# Exploring a minibinder against Giardia BUB3

The target is BUB3 from Giardia intestinalis.

Target sequence: MAVVSGGADGNVLNTSIGKRTTSLMGRHAAPVREVRVLPSNRNIVISGSWDSHVAAWDIRTAASVPSTHEVARVGSPPPLSKIAAGGKVFCMDARGSRALLGLSSRTVQMWDCLPTNDLGSSSLFKQVLVRESPLKH

Starting binder: MSALARRVERFLRENYRGRIGISPPADEDDDDELFIVVLDLRDRDGEPVTAAEVAEAIEDFLAR

Predicted complex (target, then binder):
Amino acid sequence: MAVVSGGADGNVLNTSIGKRTTSLMGRHAAPVREVRVLPSNRNIVISGSWDSHVAAWDIRTAASVPSTHEVARVGSPPPLSKIAAGGKVFCMDARGSRALLGLSSRTVQMWDCLPTNDLGSSSLFKQVLVRESPLKH
Amino acid sequence: MSALARRVERFLRENYRGRIGISPPADEDDDDELFIVVLDLRDRDGEPVTAAEVAEAIEDFLAR
């Protein structure tokens, strides 16, 4: 059991409840607005940020944080994948292997988040759909 | 979603403000795989809380 968190400082953290340990999964350059555990592979956490990126992180490779005030000194692990979404991530949801994004540009995108590690360093994300939305929320 | 996950969610929503979600395991009996997802949490006084503080509060709640 763990707490997965995203913060205004751009950090994506995993905090064990039983062990009371914190680890850094990765870092965005701007506030994290959405975080989800991928339902199809629960070792993967997806984050969306006002830095206009969506990233996938591996919980298993997160870096130990000795104390919460020292998280800025911990080197960010590389993401499994990171994509430029084309606008600030306003909202995001994950279902199965897919992520649905709402962007500040009034664009809705859907991405397939399958682990296509069959290609080694290939991107985890594959764009499935892009639509413009007139809705403000 | 397990009864444990529902109790944790209710506890958090009663005691904190912010974005709170539960990511239950596919197997409801595997509470070790439960994730609590939080963003921008504040206590009832409006003070920011850390993930470590929230994890401690959950552990204390479950020990009762």

The structures here are computed, and each substitution's effect is inferred from those predictions rather than measured.

## P to I at position 24, F to E at 35, E to L at 59

In the starting design, our first parent, P24 hydrogen-bonds through backbone to target R42. F35 sits against target A2, V4, V37, R42 and I59, while E59 touches target I17 and forms a salt bridge with target R20.

With these substitutions, predicted binding suffers. The binder shifts, I24 has no steady contact, and L59 rests on target T15 and R20. E35 keeps only target V37, suggesting that a charge suits this largely hydrophobic patch poorly.

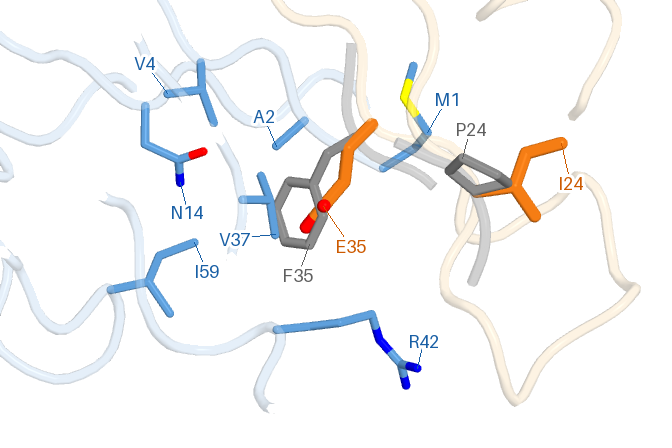
Positions 35 (F to E) and 24 (P to I) near target V4, V37 and R42, with old side chains gray, new ones orange and target residues blue. Dashes in these pictures mark polar contacts in a single prediction; the text follows the consensus of the predictions, so the two can differ.

## I to F at position 36, A to L at 55

The binder's I36, in its second strand, lies on target M1 and V3 and pairs backbones with target A2 and V4. A55, in its second helix, touches target I17.

The result is a predicted loss relative to the parent. F36 keeps the same partners, but L55 meets target T15 instead, and binder L62 leaves target M1. The added bulk may disturb how the helix sits.

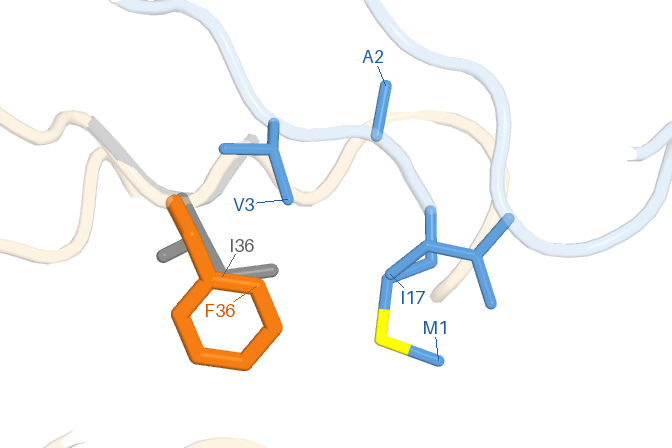
I to F at position 36, beside target M1, V3 and I17.

## F to Y at position 35, E to D at 56, E to P at 59

Binder F35 covers the patch around target V4, E56 grazes target R20, and E59 contacts target I17 and R20.

Modelled binding strength seems level with the parent's. Y35 retains target V4, V37 and I59, so another aromatic ring appears acceptable. P59 still touches target I17, while D56 takes over the salt bridge.

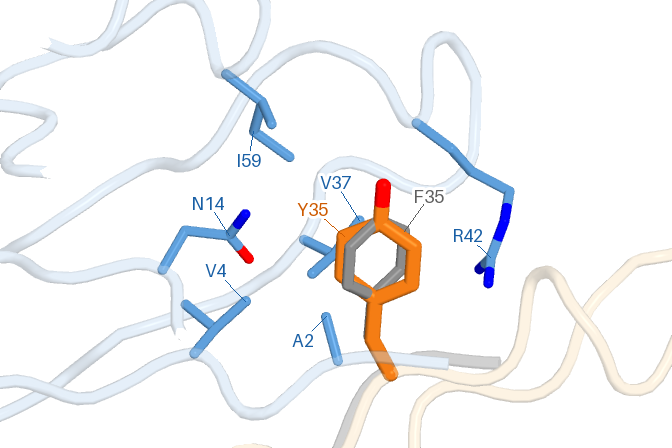
F to Y at position 35, near target V4, V37 and I59.

## P to A at position 24, D to F at 31, L to V at 34

Binder P24 has its backbone hydrogen bond to target R42. In the loop, D31 brushes target M1, while L34 leans on it and pairs backbones with target A2.

The predicted hold is looser. A24 hardly reaches target R42. F31 and V34 both contact target M1, but binder D32 loses its backbone bond there, so new packing may come at the expense of loop geometry.

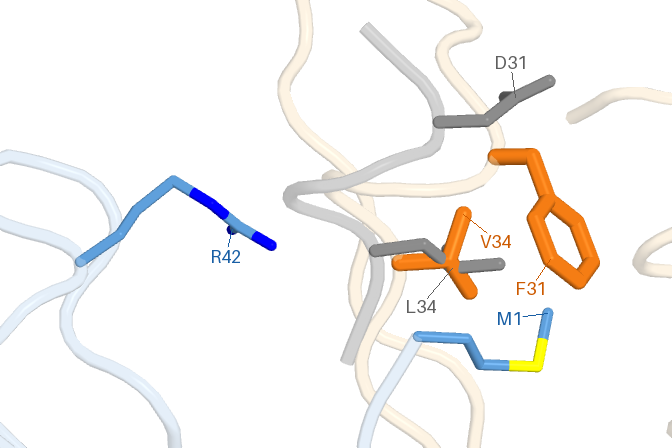
Positions 34 (L to V) and 31 (D to F), with target M1 and R42.

## A to D at position 52, E to G at 59

On the binder's second helix, A52 only skims target T15 and T68, while E59 engages target I17 and R20.

If these substitutions were made, binding would be expected to stay about the same. D52 hydrogen-bonds to target T22 and T68. G59 gives up the salt bridge, but binder D60 forms one instead, suggesting that neighboring acids can cover for each other.

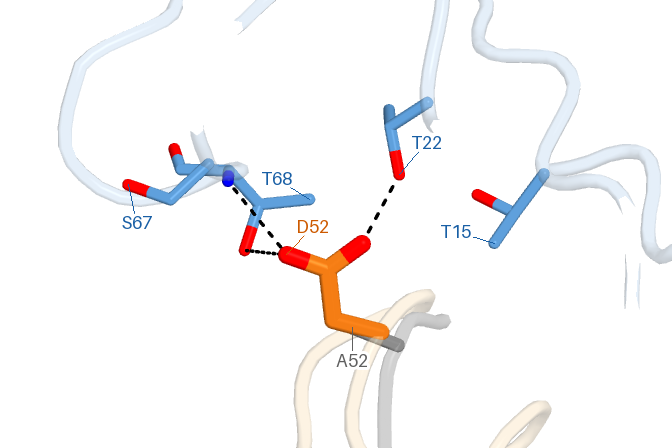
A to D at position 52, near target T22 and T68.

## D to E at position 40, A to N at 55, I to W at 58

Binder D40 makes a salt bridge with target R33, and A55 and I58 both rest on target I17.

Predicted binding suffers badly. The variant cannot be placed reliably on the target, leaving no contacts to interpret. Crowding beneath the helix is plausible, but only a guess.

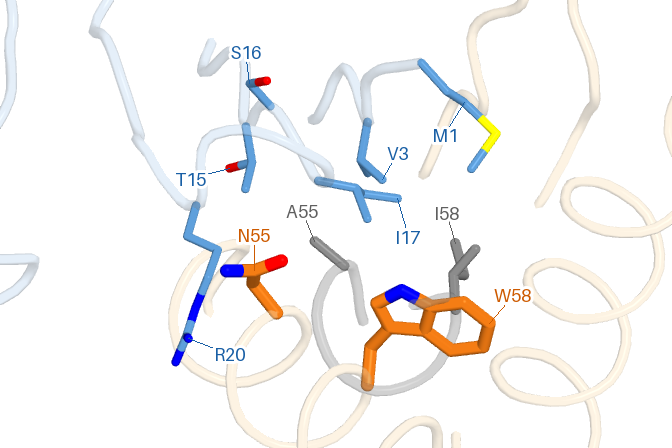
Positions 55 (A to N) and 58 (I to W), with target T15, I17 and R20.

## L to A at position 39, A to G at 51

Binder L39, in the second strand, contacts target G6, V32, R33, E34 and V35. A51 lightly touches target V3, S5 and T15.

The result is a predicted gain, and this variant becomes the parent. A39 keeps only target E34, and G51 remains marginal. However, binder D40 gains a backbone bond to target G6, and binder R19 settles onto target E34 and away from the like charge of target R36. Smaller residues may let the strand seat better, though neither substitution is tested alone.

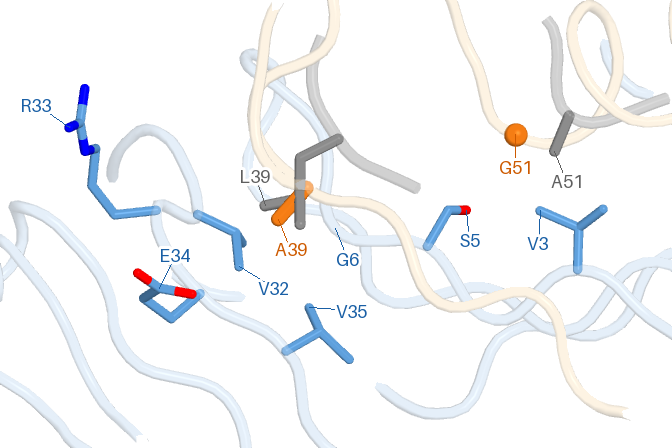
Positions 39 (L to A) and 51 (A to G), near target S5, G6 and E34.

## I to W at position 36, D to E at 40, A to F at 55

In the new parent, I36 lies on target M1 and V3, D40 bonds to target G6 and R33, and A55 touches target V3 and T15.

Modelled binding seems far weaker. W36 reaches target I17, and F55 trades target V3 for R20. E40 keeps the salt bridge but loses the backbone bond. Enlarging 36 and 55 together again looks like overfilling a tight space.

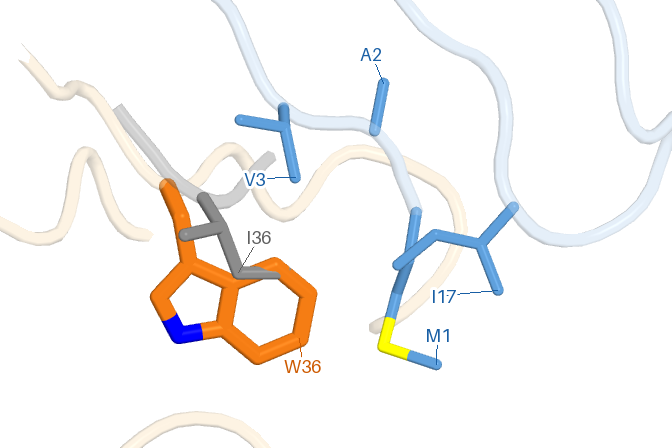
I to W at position 36, beside target M1, V3 and I17.

## E to D at position 33, E to V at 59

Binder E33 has a backbone hydrogen bond to target R42, and E59 pairs with target R20.

The predicted hold is neither tighter nor looser. D33 adds a salt bridge to target R42, while V59 loses the one to target R20. These changes may cancel, or both bridges may matter little.

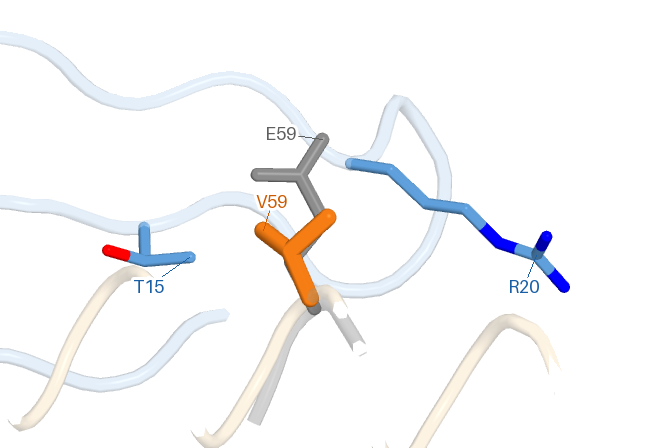
E to V at position 59, near target T15 and R20, with the old binder overlaid on the new pose.

## G to H at position 21, P to V at 24, A to P at 52

In the binder's first strand, G21 has no steady contact and P24 now only grazes target R42. A52 rests on target T68.

With these substitutions, binding would be expected to improve, and all three carry forward into the next parent. H21 lies against target R36, and P52 adds target L13. V24 stays peripheral, but binder P25 now meets target R42. The gain plausibly comes from covering more surface at the edges.

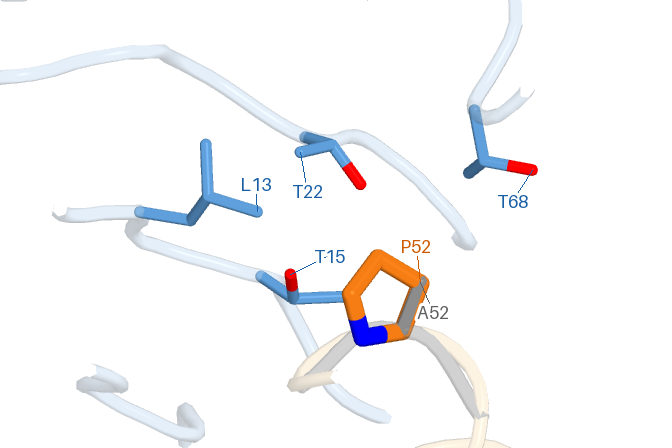
A to P at position 52, near target L13 and T68.

## D to I at position 31, G to Y at 51

Binder D31 brushes target M1, and G51 skims target V3, S5 and T15.

Predicted binding suffers. I31 adds little. Y51 presses on target S5, while binder P52 loses target L13 and binder A55 loses target V3, as though the ring props the helix away.

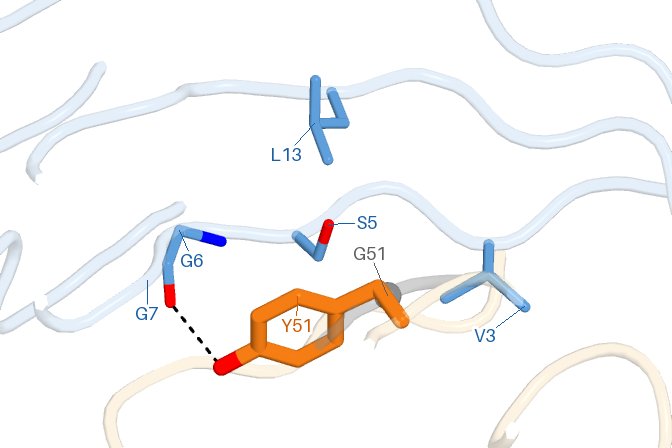
G to Y at position 51, near target V3, S5 and L13.

## D to K at position 40, P to E at 48

Binder D40 bonds to the backbone of target G6 and the charge of target R33. P48, in a loop, scarcely reaches target A8.

The result is predicted parity with the parent. K40 loses both bonds and brings a positive charge near target R33, while E48 hydrogen-bonds to the backbone of target A8. Either that compensates or the salt bridge is dispensable.

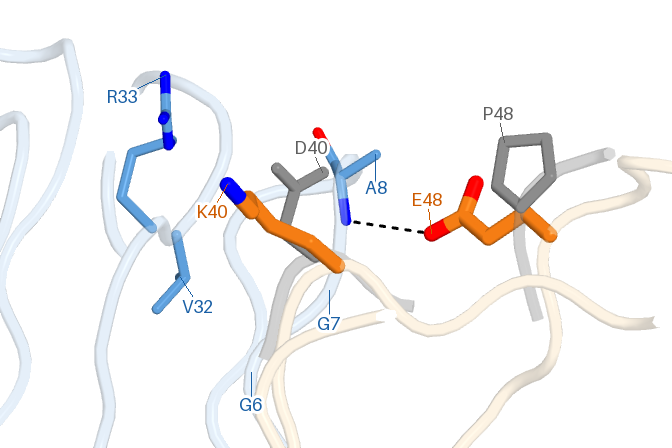
Positions 40 (D to K) and 48 (P to E), near target A8 and R33.

## H to Y at position 21, A to T at 39

Binder H21 lies against target R36, and A39 touches target E34 and V35.

Modelled binding seems level with the parent's. Y21 keeps the same partner. T39 adds target G6 and a hydrogen bond to the backbone of target R33, but binder D40 loses its backbone bond, perhaps an even trade.

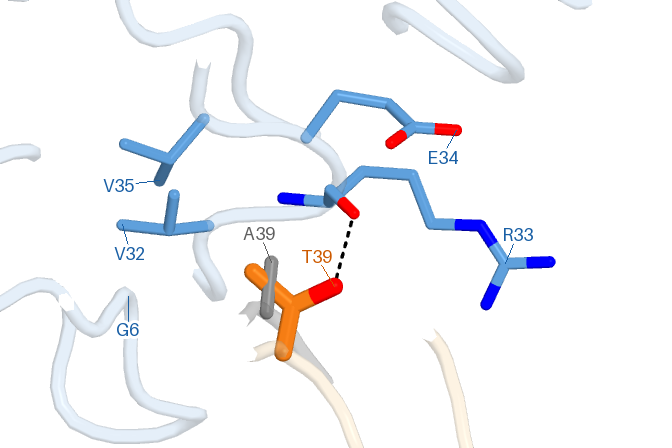
A to T at position 39, among target G6, R33, E34 and V35.

## P to G at position 25, L to K at 34

Binder P25 sits against target R42, while L34 leans on target M1 and pairs backbones with target A2.

The predicted hold is looser. G25 barely reaches its partner, and K34 keeps only the backbone bond. Lost nonpolar packing at either site could explain it.

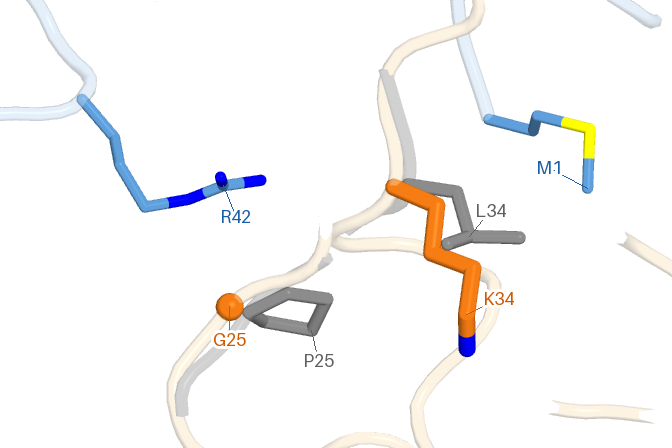
Positions 34 (L to K) and 25 (P to G), with target M1 and R42.

## I to L at position 36, A to T at 39, D to R at 40

Along the binder's strand, I36 contacts target M1 and V3, and A39 target E34 and V35. D40 bonds to target G6 and R33.

Binding would be expected to remain about the same. L36 preserves the contacts, and T39 again bonds to the backbone of target R33. R40 faces that arginine's like charge, further suggesting that the salt bridge is optional.

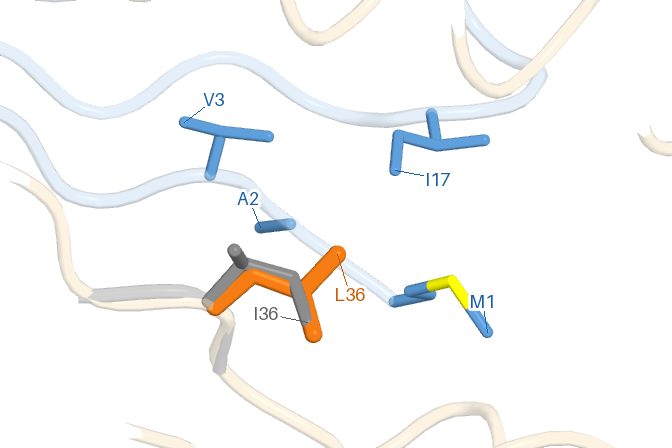
I to L at position 36, beside target M1 and V3.

## R to G at position 19, P to L at 25, D to N at 40

Binder R19 lies on target R33 and E34, forming a salt bridge with the latter. P25 touches target R42, and D40 bonds to target G6 and R33.

Predicted binding suffers severely. G19 has no steady contact, N40 keeps only its backbone bond, and although L25 still meets target R42, binder S23 loses target V37 and R42. Since other variants tolerate losing the charge of D40, removing R19 is the likelier cause, possibly by loosening the first strand.

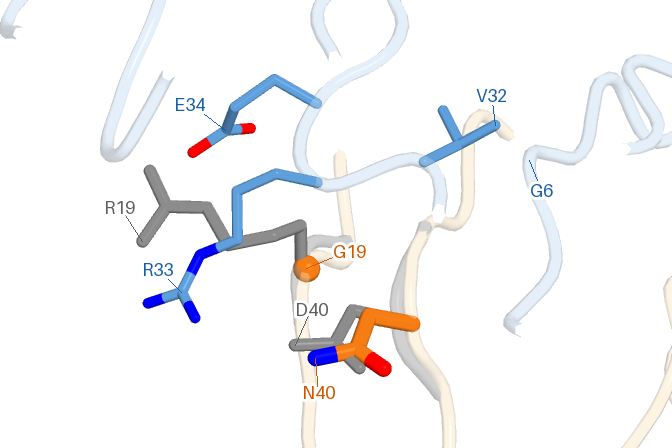
Positions 40 (D to N) and 19 (R to G), near target G6, R33 and E34.

## The resulting design

The best design carries L to A at position 39, A to G at 51, G to H at 21, P to V at 24 and A to P at 52. Its interface is modelled with confidence, and its predicted binding is far better than the starting design's.

Final binder: MSALARRVERFLRENYRGRIHISVPADEDDDDELFIVVADLRDRDGEPVTGPEVAEAIEDFLAR

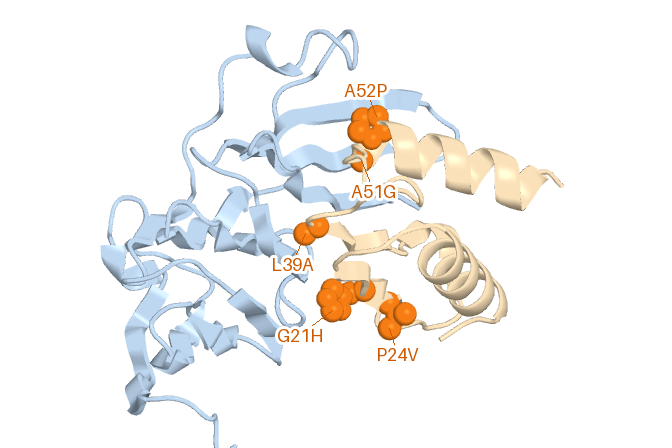
The final complex, with the target pale blue, the binder pale orange and substituted side chains as orange spheres.

## What this target wants

The predictions favor a binder strand, positions 34 to 38, that pairs with the backbone of target A2, V4 and G6. It works best with leucine at 34, an aromatic at 35, isoleucine or leucine at 36, and alanine or threonine at 39. Alongside it, they favor R19 against target E34, a ring at 21 against target R36, and S23 and P25 against target R42. On the helix, the preferred pattern is small residues at 51 and 55, proline at 52, and I58 on target I17.

The salt bridges from binder positions 40 and 59 look negotiable. Because substitutions came in groups, individual blame is uncertain, but the predictions argue against charge at 34 or 35, glycine at 19 or 25, aromatics at 36, and extra bulk at 51, 55 or 58.